# A nanobody on the surface of a 2'-5' RNA ligase

The patch this nanobody covers on a bacterial 2'-5' RNA ligase is built around several β-strands, with a short helical stretch at one side and an arginine-bearing loop nearby. Exposed leucines offer nonpolar footholds among charged and polar side chains. Every structure and outcome here is computed, not measured at the bench.

Target: MNQKGRIHQYEVWAQLLLAEHCQKQIADFFVNDLGIHRDHVARRMHLTVYHARRPMPGLVPALENINVVVPAEETRFMVMAPGGENPRKGLDPSKRKVGIRLHKQCAAMPQVLKLRERLLAHETESVLGSRSPSSNKSNAFGARSFQPHLTLLYAGSGIGRDLTGPGKAFREAIDSLTFDRFLIEIAERNQT

Starting nanobody: EVQLVESGGGLVQAGGSLRLSCAASGFKIKKYFTTWYRQAPGKEREWVAAILINGLKAYADSVKGRFTISRDNSKNTVYLQMNSLKPEDTAVYYCNVQSSQIGRGGPAYWGQGTQVTVSS

The predicted pose of the binder on its target:
Amino acid sequence: MNQKGRIHQYEVWAQLLLAEHCQKQIADFFVNDLGIHRDHVARRMHLTVYHARRPMPGLVPALENINVVVPAEETRFMVMAPGGENPRKGLDPSKRKVGIRLHKQCAAMPQVLKLRERLLAHETESVLGSRSPSSNKSNAFGARSFQPHLTLLYAGSGIGRDLTGPGKAFREAIDSLTFDRFLIEIAERNQT
Amino acid sequence: EVQLVESGGGLVQAGGSLRLSCAASGFKIKKYFTTWYRQAPGKEREWVAAILINGLKAYADSVKGRFTISRDNSKNTVYLQMNSLKPEDTAVYYCNVQSSQIGRGGPAYWGQGTQVTVSS
């Protein structure tokens, strides 16, 4: 029994996973067309719809078939800021991550939001029982403003901050992104 | 040395069964999210079945009810039991393992594949 006054740290992730053939196409684009070393290309490309670091009683792990298709034309490259750090501090090319965001008006947005709603509705039940949900009570990443995105390049790739050219090349080389699985993953661990 | 080796493929009549094995060496397979993929000639590689670290199992709709994924931690092996095989199940079957810590850049390994051929 680990009830000696300690509380386990929880992590809950809900993610749409990119189909393997799409991942291969994107990795090949960065390596072959842009000359990026493969070690900097993300190894499991995913779109996170929910992340929390607290218990969510009643939530269970899941892996489900889905078919969410996003045309590359409905995406835009973005520089990813380091998580939780002062943006002015430590920003340099060696720490720059690159990702894509889904355009606010993309046709697949309702499907993405519906999957997120499963987690938000469950959060309301776990915190407030069956009382009203509240966007201000979510401690998930993006609780105040949800911007669906994927990390494509880890830090240190050498890509510049001006992503206009790379972004245009991406949309010319890649037709669409297909997400074929929805994963809910729950981890419980002792702090430190 | 890290290695994944698939085995158990072969030629079988429609309606038959095969059991594929994915044997790991150099690491403990129970610490990984394991997925069986397949690739038929001229088609994209597609996922078939997965087993999470916690033992939860999931299947693609095309194989649900016919295929069963399982893990034997004492043998460091993941299995795919394939029953009621159809000609459209003909493919090279691959085992893939990945770290469950999403976004952490953990290792991912592929086996070399094993051929399954289902004759009508």
């Amino acid at each position: 029994m680990n009830q000696k006054g300690r509380i386990h740290q929880y992590e809950v992730w809900a993610q749409l996973l990119l189909a393997e053939h799409c991942q291969k196409q994107i990795a090949d684009f960065f390596v072959n067309d842009l000359g990026i070393h493969r070690d900097h290309v993300a190894r499991r490309m995913h779109l996170t719809v929910y992340h929390a670091r607290r218990p969510m009683p009643g939530l269970v792990p899941a892996l489900e078939n889905i078919n969410v298709v996003v045309p590359a034309e409905e995406t835009r490259f973005m520089v990813m800021a380091p998580g939780g750090e002062n943006p002015r501090k430590g920003l340099d090319p060696s720490k720059r991550k690159v990702g894509i965001r889904l355009h606010k008006q993309c046709a697949a947005m309702p499907q993405v939001l519906k999957l997120r709603e499963r987690l938000l509705a469950h959060e309301t039940e776990s915190v407030l029982g069956s009382r009203s949900p509240s966007s201000n009570k979510s401690n998930a990443f993006g609780a105040r403003s949800f911007q669906p995105h994927l990390t494509l390049l880890y830090a240190g790739s050498g890509i510049g901050r001006d992503l206009t050219g790379p972004g245009k090349a991406f949309r010319e080389a890649i037709d669409s992104l297909t997400f074929d699985r929805f994963l809910i993953e729950i981890a419980e661990r002792n702090q430190t | 040395e890290v290695q994944l080796v698939e085995s158990g493929g072969g030629l079988v009549q429609a309606g038959g069964s095969l059991r594929l094995s994915c044997a790991a060496s150099g690491f403990k397979i129970k610490k990984y999210f394991t997925t069986w993929y397949r690739q038929a000639p001229g088609k994209e590689r597609e996922w078939v079945a997965a087993i999470l670290i916690n033992g939860l199992k999931a299947y693609a709709d095309s194989v649900k009810g016919r295929f069963t994924i399982s893990r034997d931690n004492s043998k460091n092996t993941v299995y795919l039991q394939m029953n009621s095989l159809k000609p459209e199940d003909t493919a090279v079957y691959y085992c893939n393992v990945q770290s469950s810590q999403i976004g952490r850049g953990g290792p991912a390994y592929w086996g070399q594949g094993t051929q399954v051929t289902v004759s009508s």

Residues are numbered sequentially along each chain, without an antibody numbering scheme. At the start, the binder's framework meets target E20, H21, N65 and R181, its CDR2 lies along target P61 to N65 and L183, and its CDR1 and CDR3 reach target R44. Each design is an edited copy of the working design, the best so far, and is compared with it.

## Around the target's R44 and L63

The first design combines F33I in CDR1 with A50T in CDR2. Binder F33 packs against target R44 and L63, while A50 only grazes L63. The design comes out far behind in the prediction and is set aside. It has no reliable pose, so there are no new contacts to read. Losing the aromatic ring or crowding position 50 with a branched, polar side chain could each be responsible.

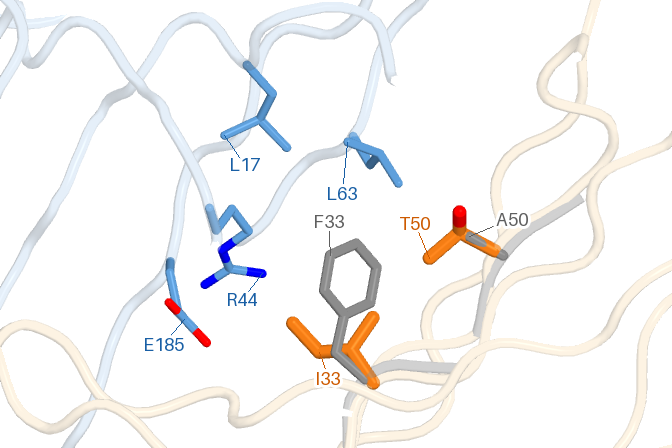
F33I and A50T laid onto the earlier pose near target R44 and L63, with old side chains in gray, new ones in orange and target residues in blue. Each close-up shows one of several predicted models, with close polar atoms joined by dashes; the description keeps to bonds found in a majority of the models.

Q98E changes a CDR3 glutamine that rests against target R44. The modelled interface deteriorates sharply, and the nanobody finds no dependable placement. Glutamate beside arginine looks attractive on paper, but the swap also removes the amide's ability to donate hydrogen bonds and adds a charge that may be costly to bury.

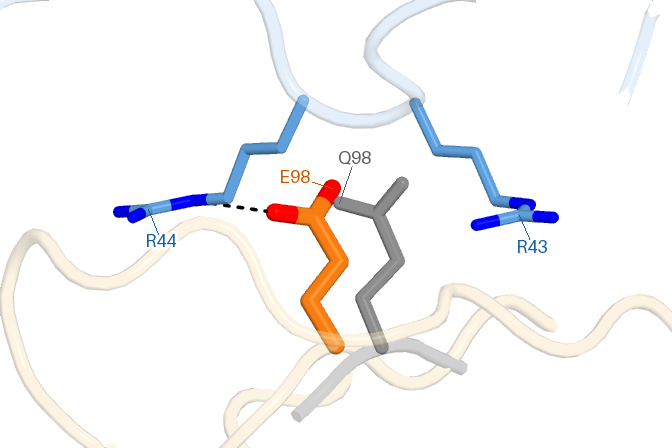
Q98E beside target R43 and R44.

Next, F33I is paired with S100P. Again the phenylalanine on target R44 and L63 is replaced, along with a CDR3 serine that brushes target E185. This design is predicted to bind more tightly and becomes the working design. I33 lightly touches target L183 and E185, P100 stays at the fringe of E185, and binder W47 loses its hydrogen bond to target N65. These contacts do not explain the gain. Proline may stiffen CDR3 usefully, though neither edit is tested alone. Since isoleucine is tolerated here, suspicion for the earlier loss shifts toward A50T.

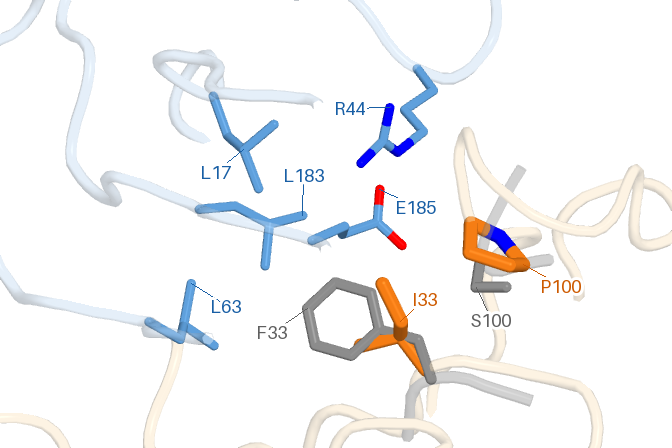
F33I and S100P among target R44, L63, L183 and E185.

I33R puts a long, positive side chain where isoleucine skims target L183 and E185. The design falls far behind in the prediction, with no trustworthy pose. Although E185 offers an opposite charge, arginine may be too long for the space or be repelled by target R44.

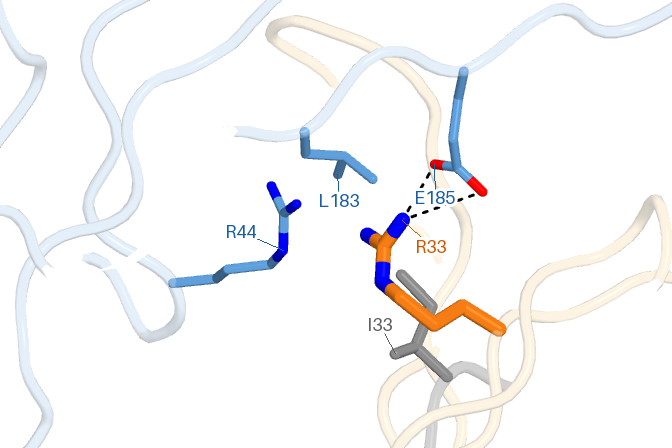
I33R near target R44, L183 and E185.

I33E tries a negative charge in place of the same light contacts. The prediction is essentially unchanged, and the working design keeps I33. The glutamate sits close to the like charge of target E185, and binder W47 regains its hydrogen bond to target N65. Position 33 seems to need no specific contact, and nearby target R44 could be why it accepts an acid more readily than a base.

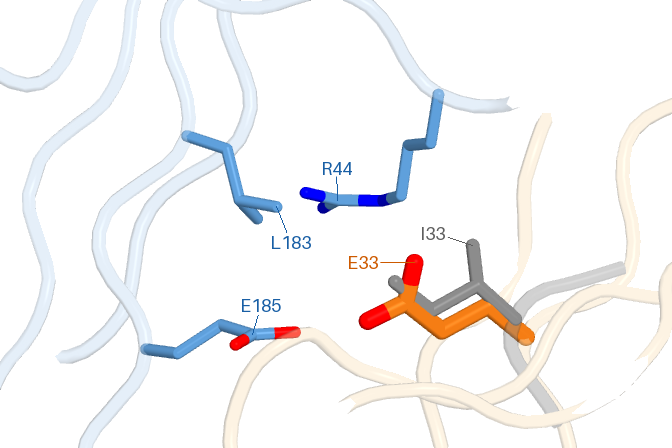
I33E with target R44, L183 and E185.

## CDR2 and its nonpolar footholds

L56F and P100E arrive together. Binder L56 nestles against target P61 and A62, and P100 just reaches target E185. The result is predicted to bind far more weakly and yields no convincing pose. The ring may be too large for the leucine's site, while glutamate both removes the proline's constraint and approaches another acid. Their effects cannot be separated.

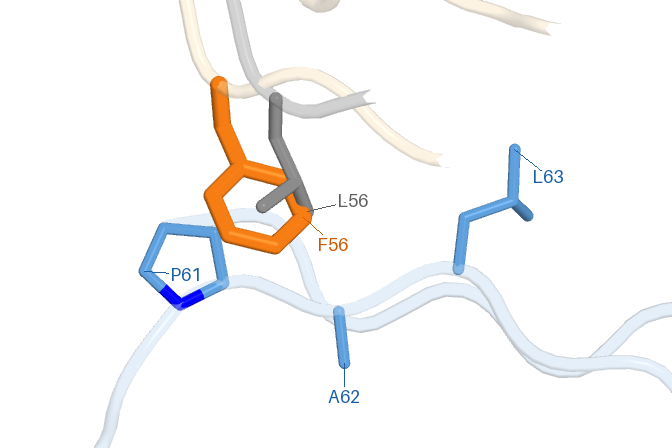
L56F next to target P61, A62 and L63.

Another design combines L56F with L52G, changing the leucine on target P61 and A62 and the leucine on target L183. The modelled interface deteriorates badly, leaving the binder's position uncertain. Glycine removes a nonpolar side chain and loosens the backbone, which could be enough by itself. L56F is common to both of these losses, making it suspect without isolating it.

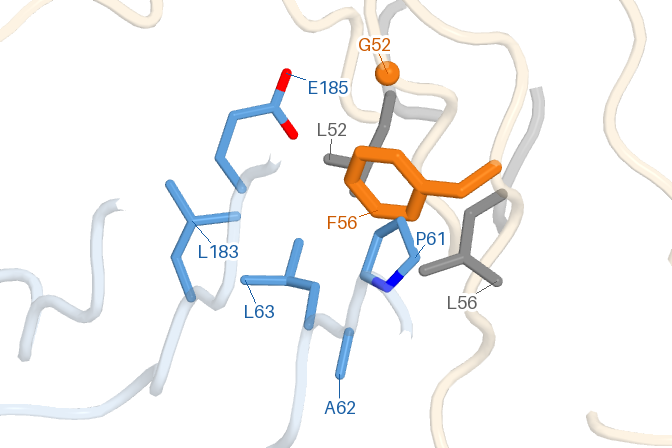
L52G and L56F near target P61, A62, L63 and L183.

## CDR3 along the strands and the arginine loop

A58F and I102Y introduce aromatic rings in CDR2 and CDR3. Binder A58 sits against target L63, while I102 lies across target W13, E185, I186 and A187. This pair comes out far behind in the prediction, and no pose can be relied on. Both original residues already pack against the target, so either ring might lack room.

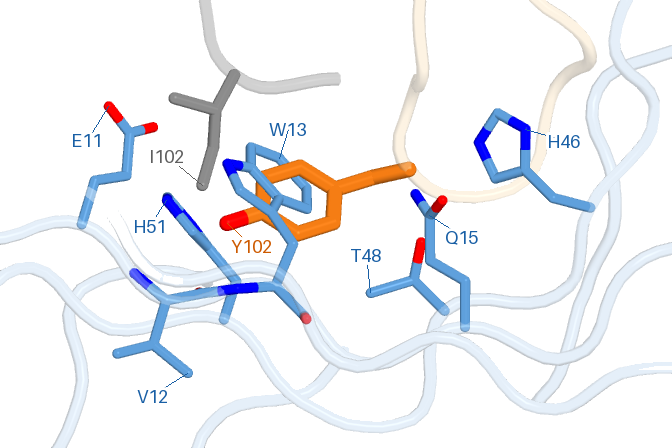
I102Y laid onto the earlier pose, with target residues including E11, W13, Q15 and H51.

P100A and I102M replace the proline at the edge of target E185 and the isoleucine spanning target W13 and E185 to A187. The design is predicted to bind more weakly. A100 still grazes E185, but M102 packs only on W13 and A187. Binder W47 recovers its bond to target N65. A flexible methionine may fill the site less well, or the loop may miss its proline.

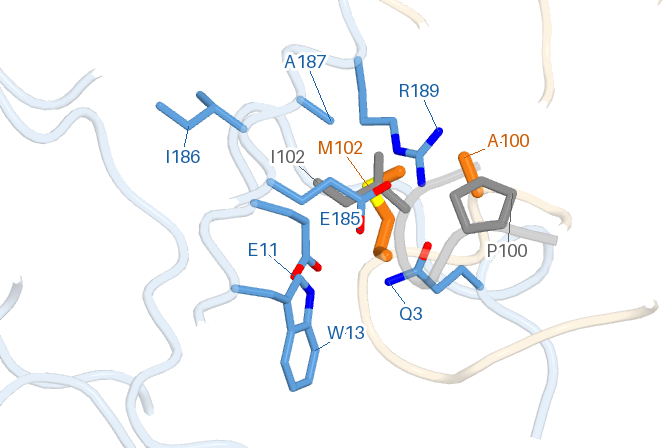
P100A and I102M with target W13, E185, I186 and A187.

I102L alone tests that same site with an isomer of the original side chain. The modelled interface deteriorates, so I102 stays. Leucine still packs on target W13, E185 and A187 and adds a backbone hydrogen bond to W13, and the bond from binder W47 to target N65 reappears. However, the packing on target I186 is gone, as it was with methionine. Isoleucine's branch close to the backbone probably suits this strand surface better.

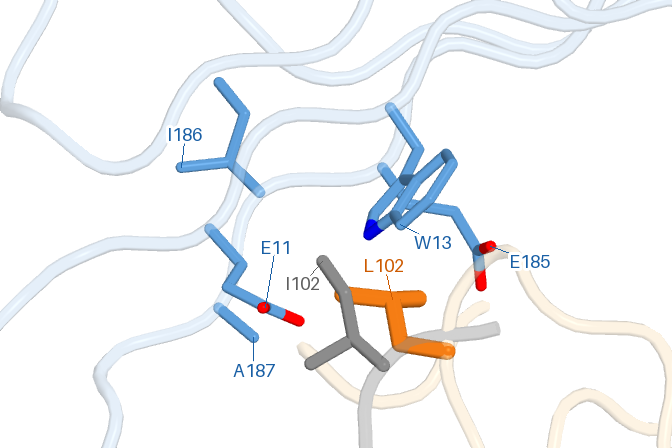
I102L against target W13, E185, I186 and A187.

Further along CDR3, P107D replaces a proline that makes only glancing contact with target R43. It comes out ahead in the prediction and joins the working design. The aspartate itself has no persistent target contact. Instead, backbone hydrogen bonds form from binder I102 to target E185 and from binder G106 to target R43, and W47 bonds to target N65 again. Releasing the proline's constraint may let the loop settle more closely, and a negative charge may suit the neighboring arginines.

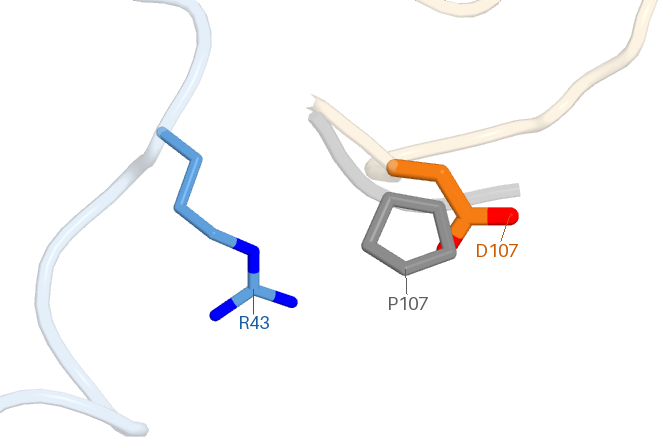
P107D near target R43.

G106S alters the adjacent glycine, whose backbone now bonds to target R43. The modelled interface improves, and the serine is carried forward. S106 gives up that bond and only brushes target R43 and Y154, but binder R104 gains a salt bridge to target E11. The benefit again looks indirect: serine permits fewer backbone conformations than glycine and may steer R104 toward its partner.

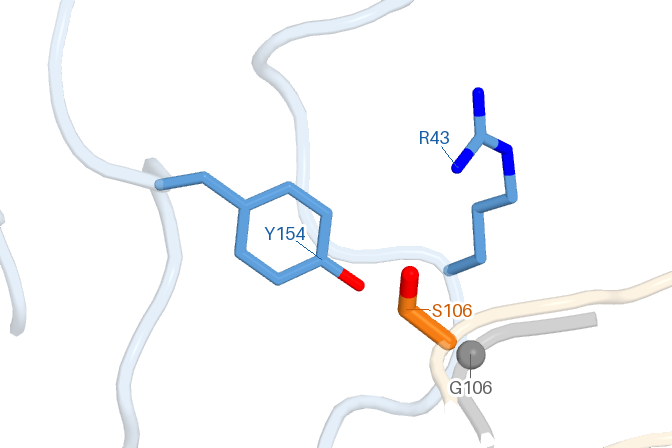
G106S beside target R43 and Y154.

P100H places a larger, polar ring where proline lightly touches target R44 and E185. The design is predicted to bind much more weakly. Histidine makes plenty of contacts, packing on target W13, L183 and E185 and hydrogen bonding to R44 and E185, while binder Q98 packs on R44. Yet binder Q101 and I102 both lose their backbone bonds to target E185, and I102 stops packing on it. The histidine appears to win its contacts by displacing more valuable ones.

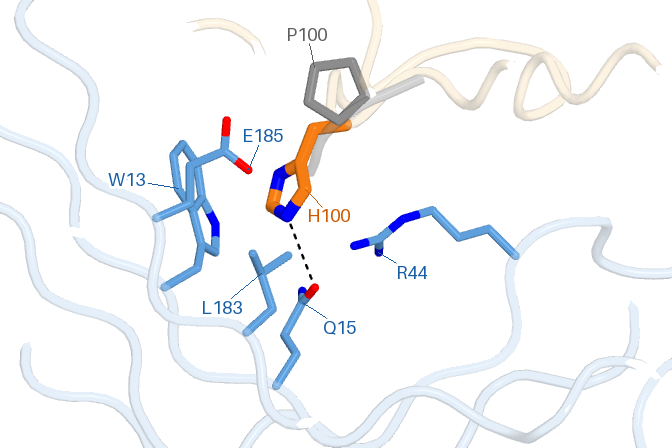
P100H among target W13, Q15, R44, L183 and E185.

## CDR2 beside the target's L183 and P61 to N65

L52Y enlarges the binder leucine that rests on target L183. It comes out behind in the prediction. The nanobody adopts a different pose, with the tyrosine against target L34, I159 and P166. This suggests that the original site accommodates the ring poorly, and the new contacts belong to a less favored arrangement.

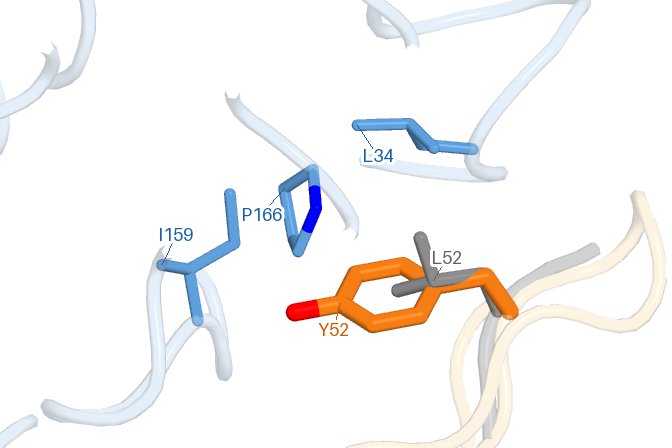
L52Y near target L34, I159 and P166, with the old binder laid onto the new pose.

Y59F removes the hydroxyl from a binder residue that bonds to target N65 through its backbone. The two versions finish about level in the prediction, and Y59 is retained. Phenylalanine makes the same backbone bond, so the hydroxyl seems to contribute little.

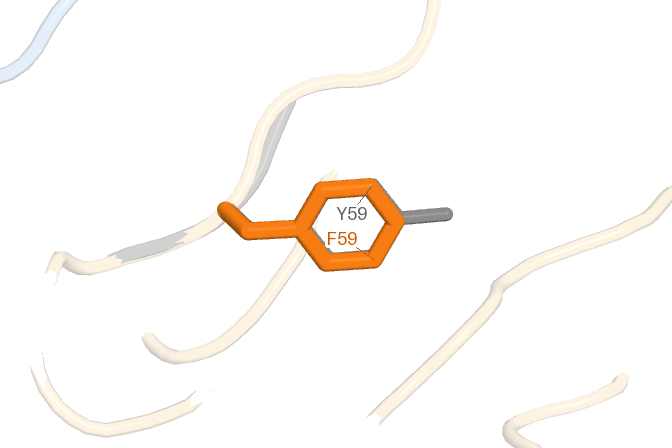
Y59F, with no target residue close enough to be drawn.

L56A trims the binder leucine lying on target P61 and A62. The modelled interface deteriorates, and the edit is dropped. Alanine scarcely reaches P61, and the pose shifts: binder L52 moves onto target P61 and A62, and binder I33 packs on target L183. In CDR3, Q101 loses its packing on target Q15 and its hydrogen bonds to target Q15 and R44. L56 probably acts as a spacer that keeps distant contacts aligned.

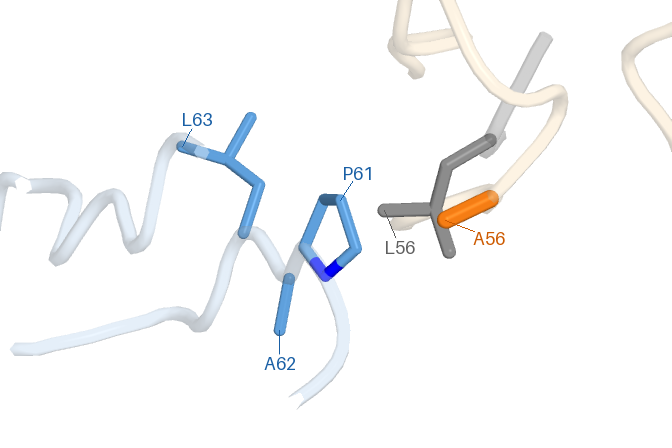
L56A with target P61, A62 and L63.

## The whole interface

The best design overall carries F33I, S100P, G106S and P107D. It comes out far ahead of the starting nanobody in the prediction, with a confidently modelled interface.

Final nanobody: EVQLVESGGGLVQAGGSLRLSCAASGFKIKKYITTWYRQAPGKEREWVAAILINGLKAYADSVKGRFTISRDNSKNTVYLQMNSLKPEDTAVYYCNVQSPQIGRGSDAYWGQGTQVTVSS

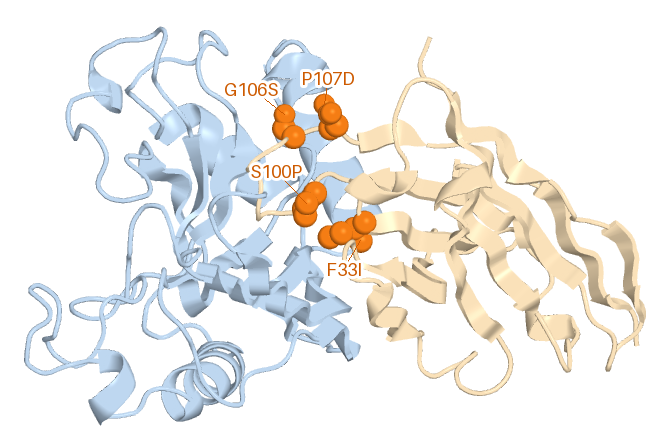
The final complex, with the target in pale blue, the binder in pale orange and the side chains that differ from the start as orange spheres.

The predictions favor nonpolar side chains of closely matched size: binder L52 on target L183, L56 on target P61 and A62, and I102 on target W13, E185 and A187. Alanine remains at 58 against target L63, though it is never edited alone. Around these, binder Y37 and W110 meet target E20, E44 meets target H21, and Y37 and W47 meet target R181. Binder W47, D61 and the backbone of 59 bond to target N65. Of these surrounding positions only 59 is tested, and either tyrosine or phenylalanine serves.

In CDR3, the predictions favor neutral glutamine at 98, which bonds to the backbone of target R43, and a loop shape that presents the backbones of 101 and 102 to target E185. That shape also lets binder S99 bond to target R44, Q101 reach target Q15 and R44, and R104 pair with target E11, despite the nearby like charge of target R53. P100, S106 and D107 appear to support it while hardly touching the target themselves.

The predictions argue against arginine at 33, glutamate at 98, histidine at 100, tyrosine at 52, alanine at 56 and even leucine at 102. Aromatic rings at 56, 58 and 102 also warrant caution, although they appear only in paired edits. On this surface, the computed preference is for side chains that fit without pushing CDR3 off the target's strands.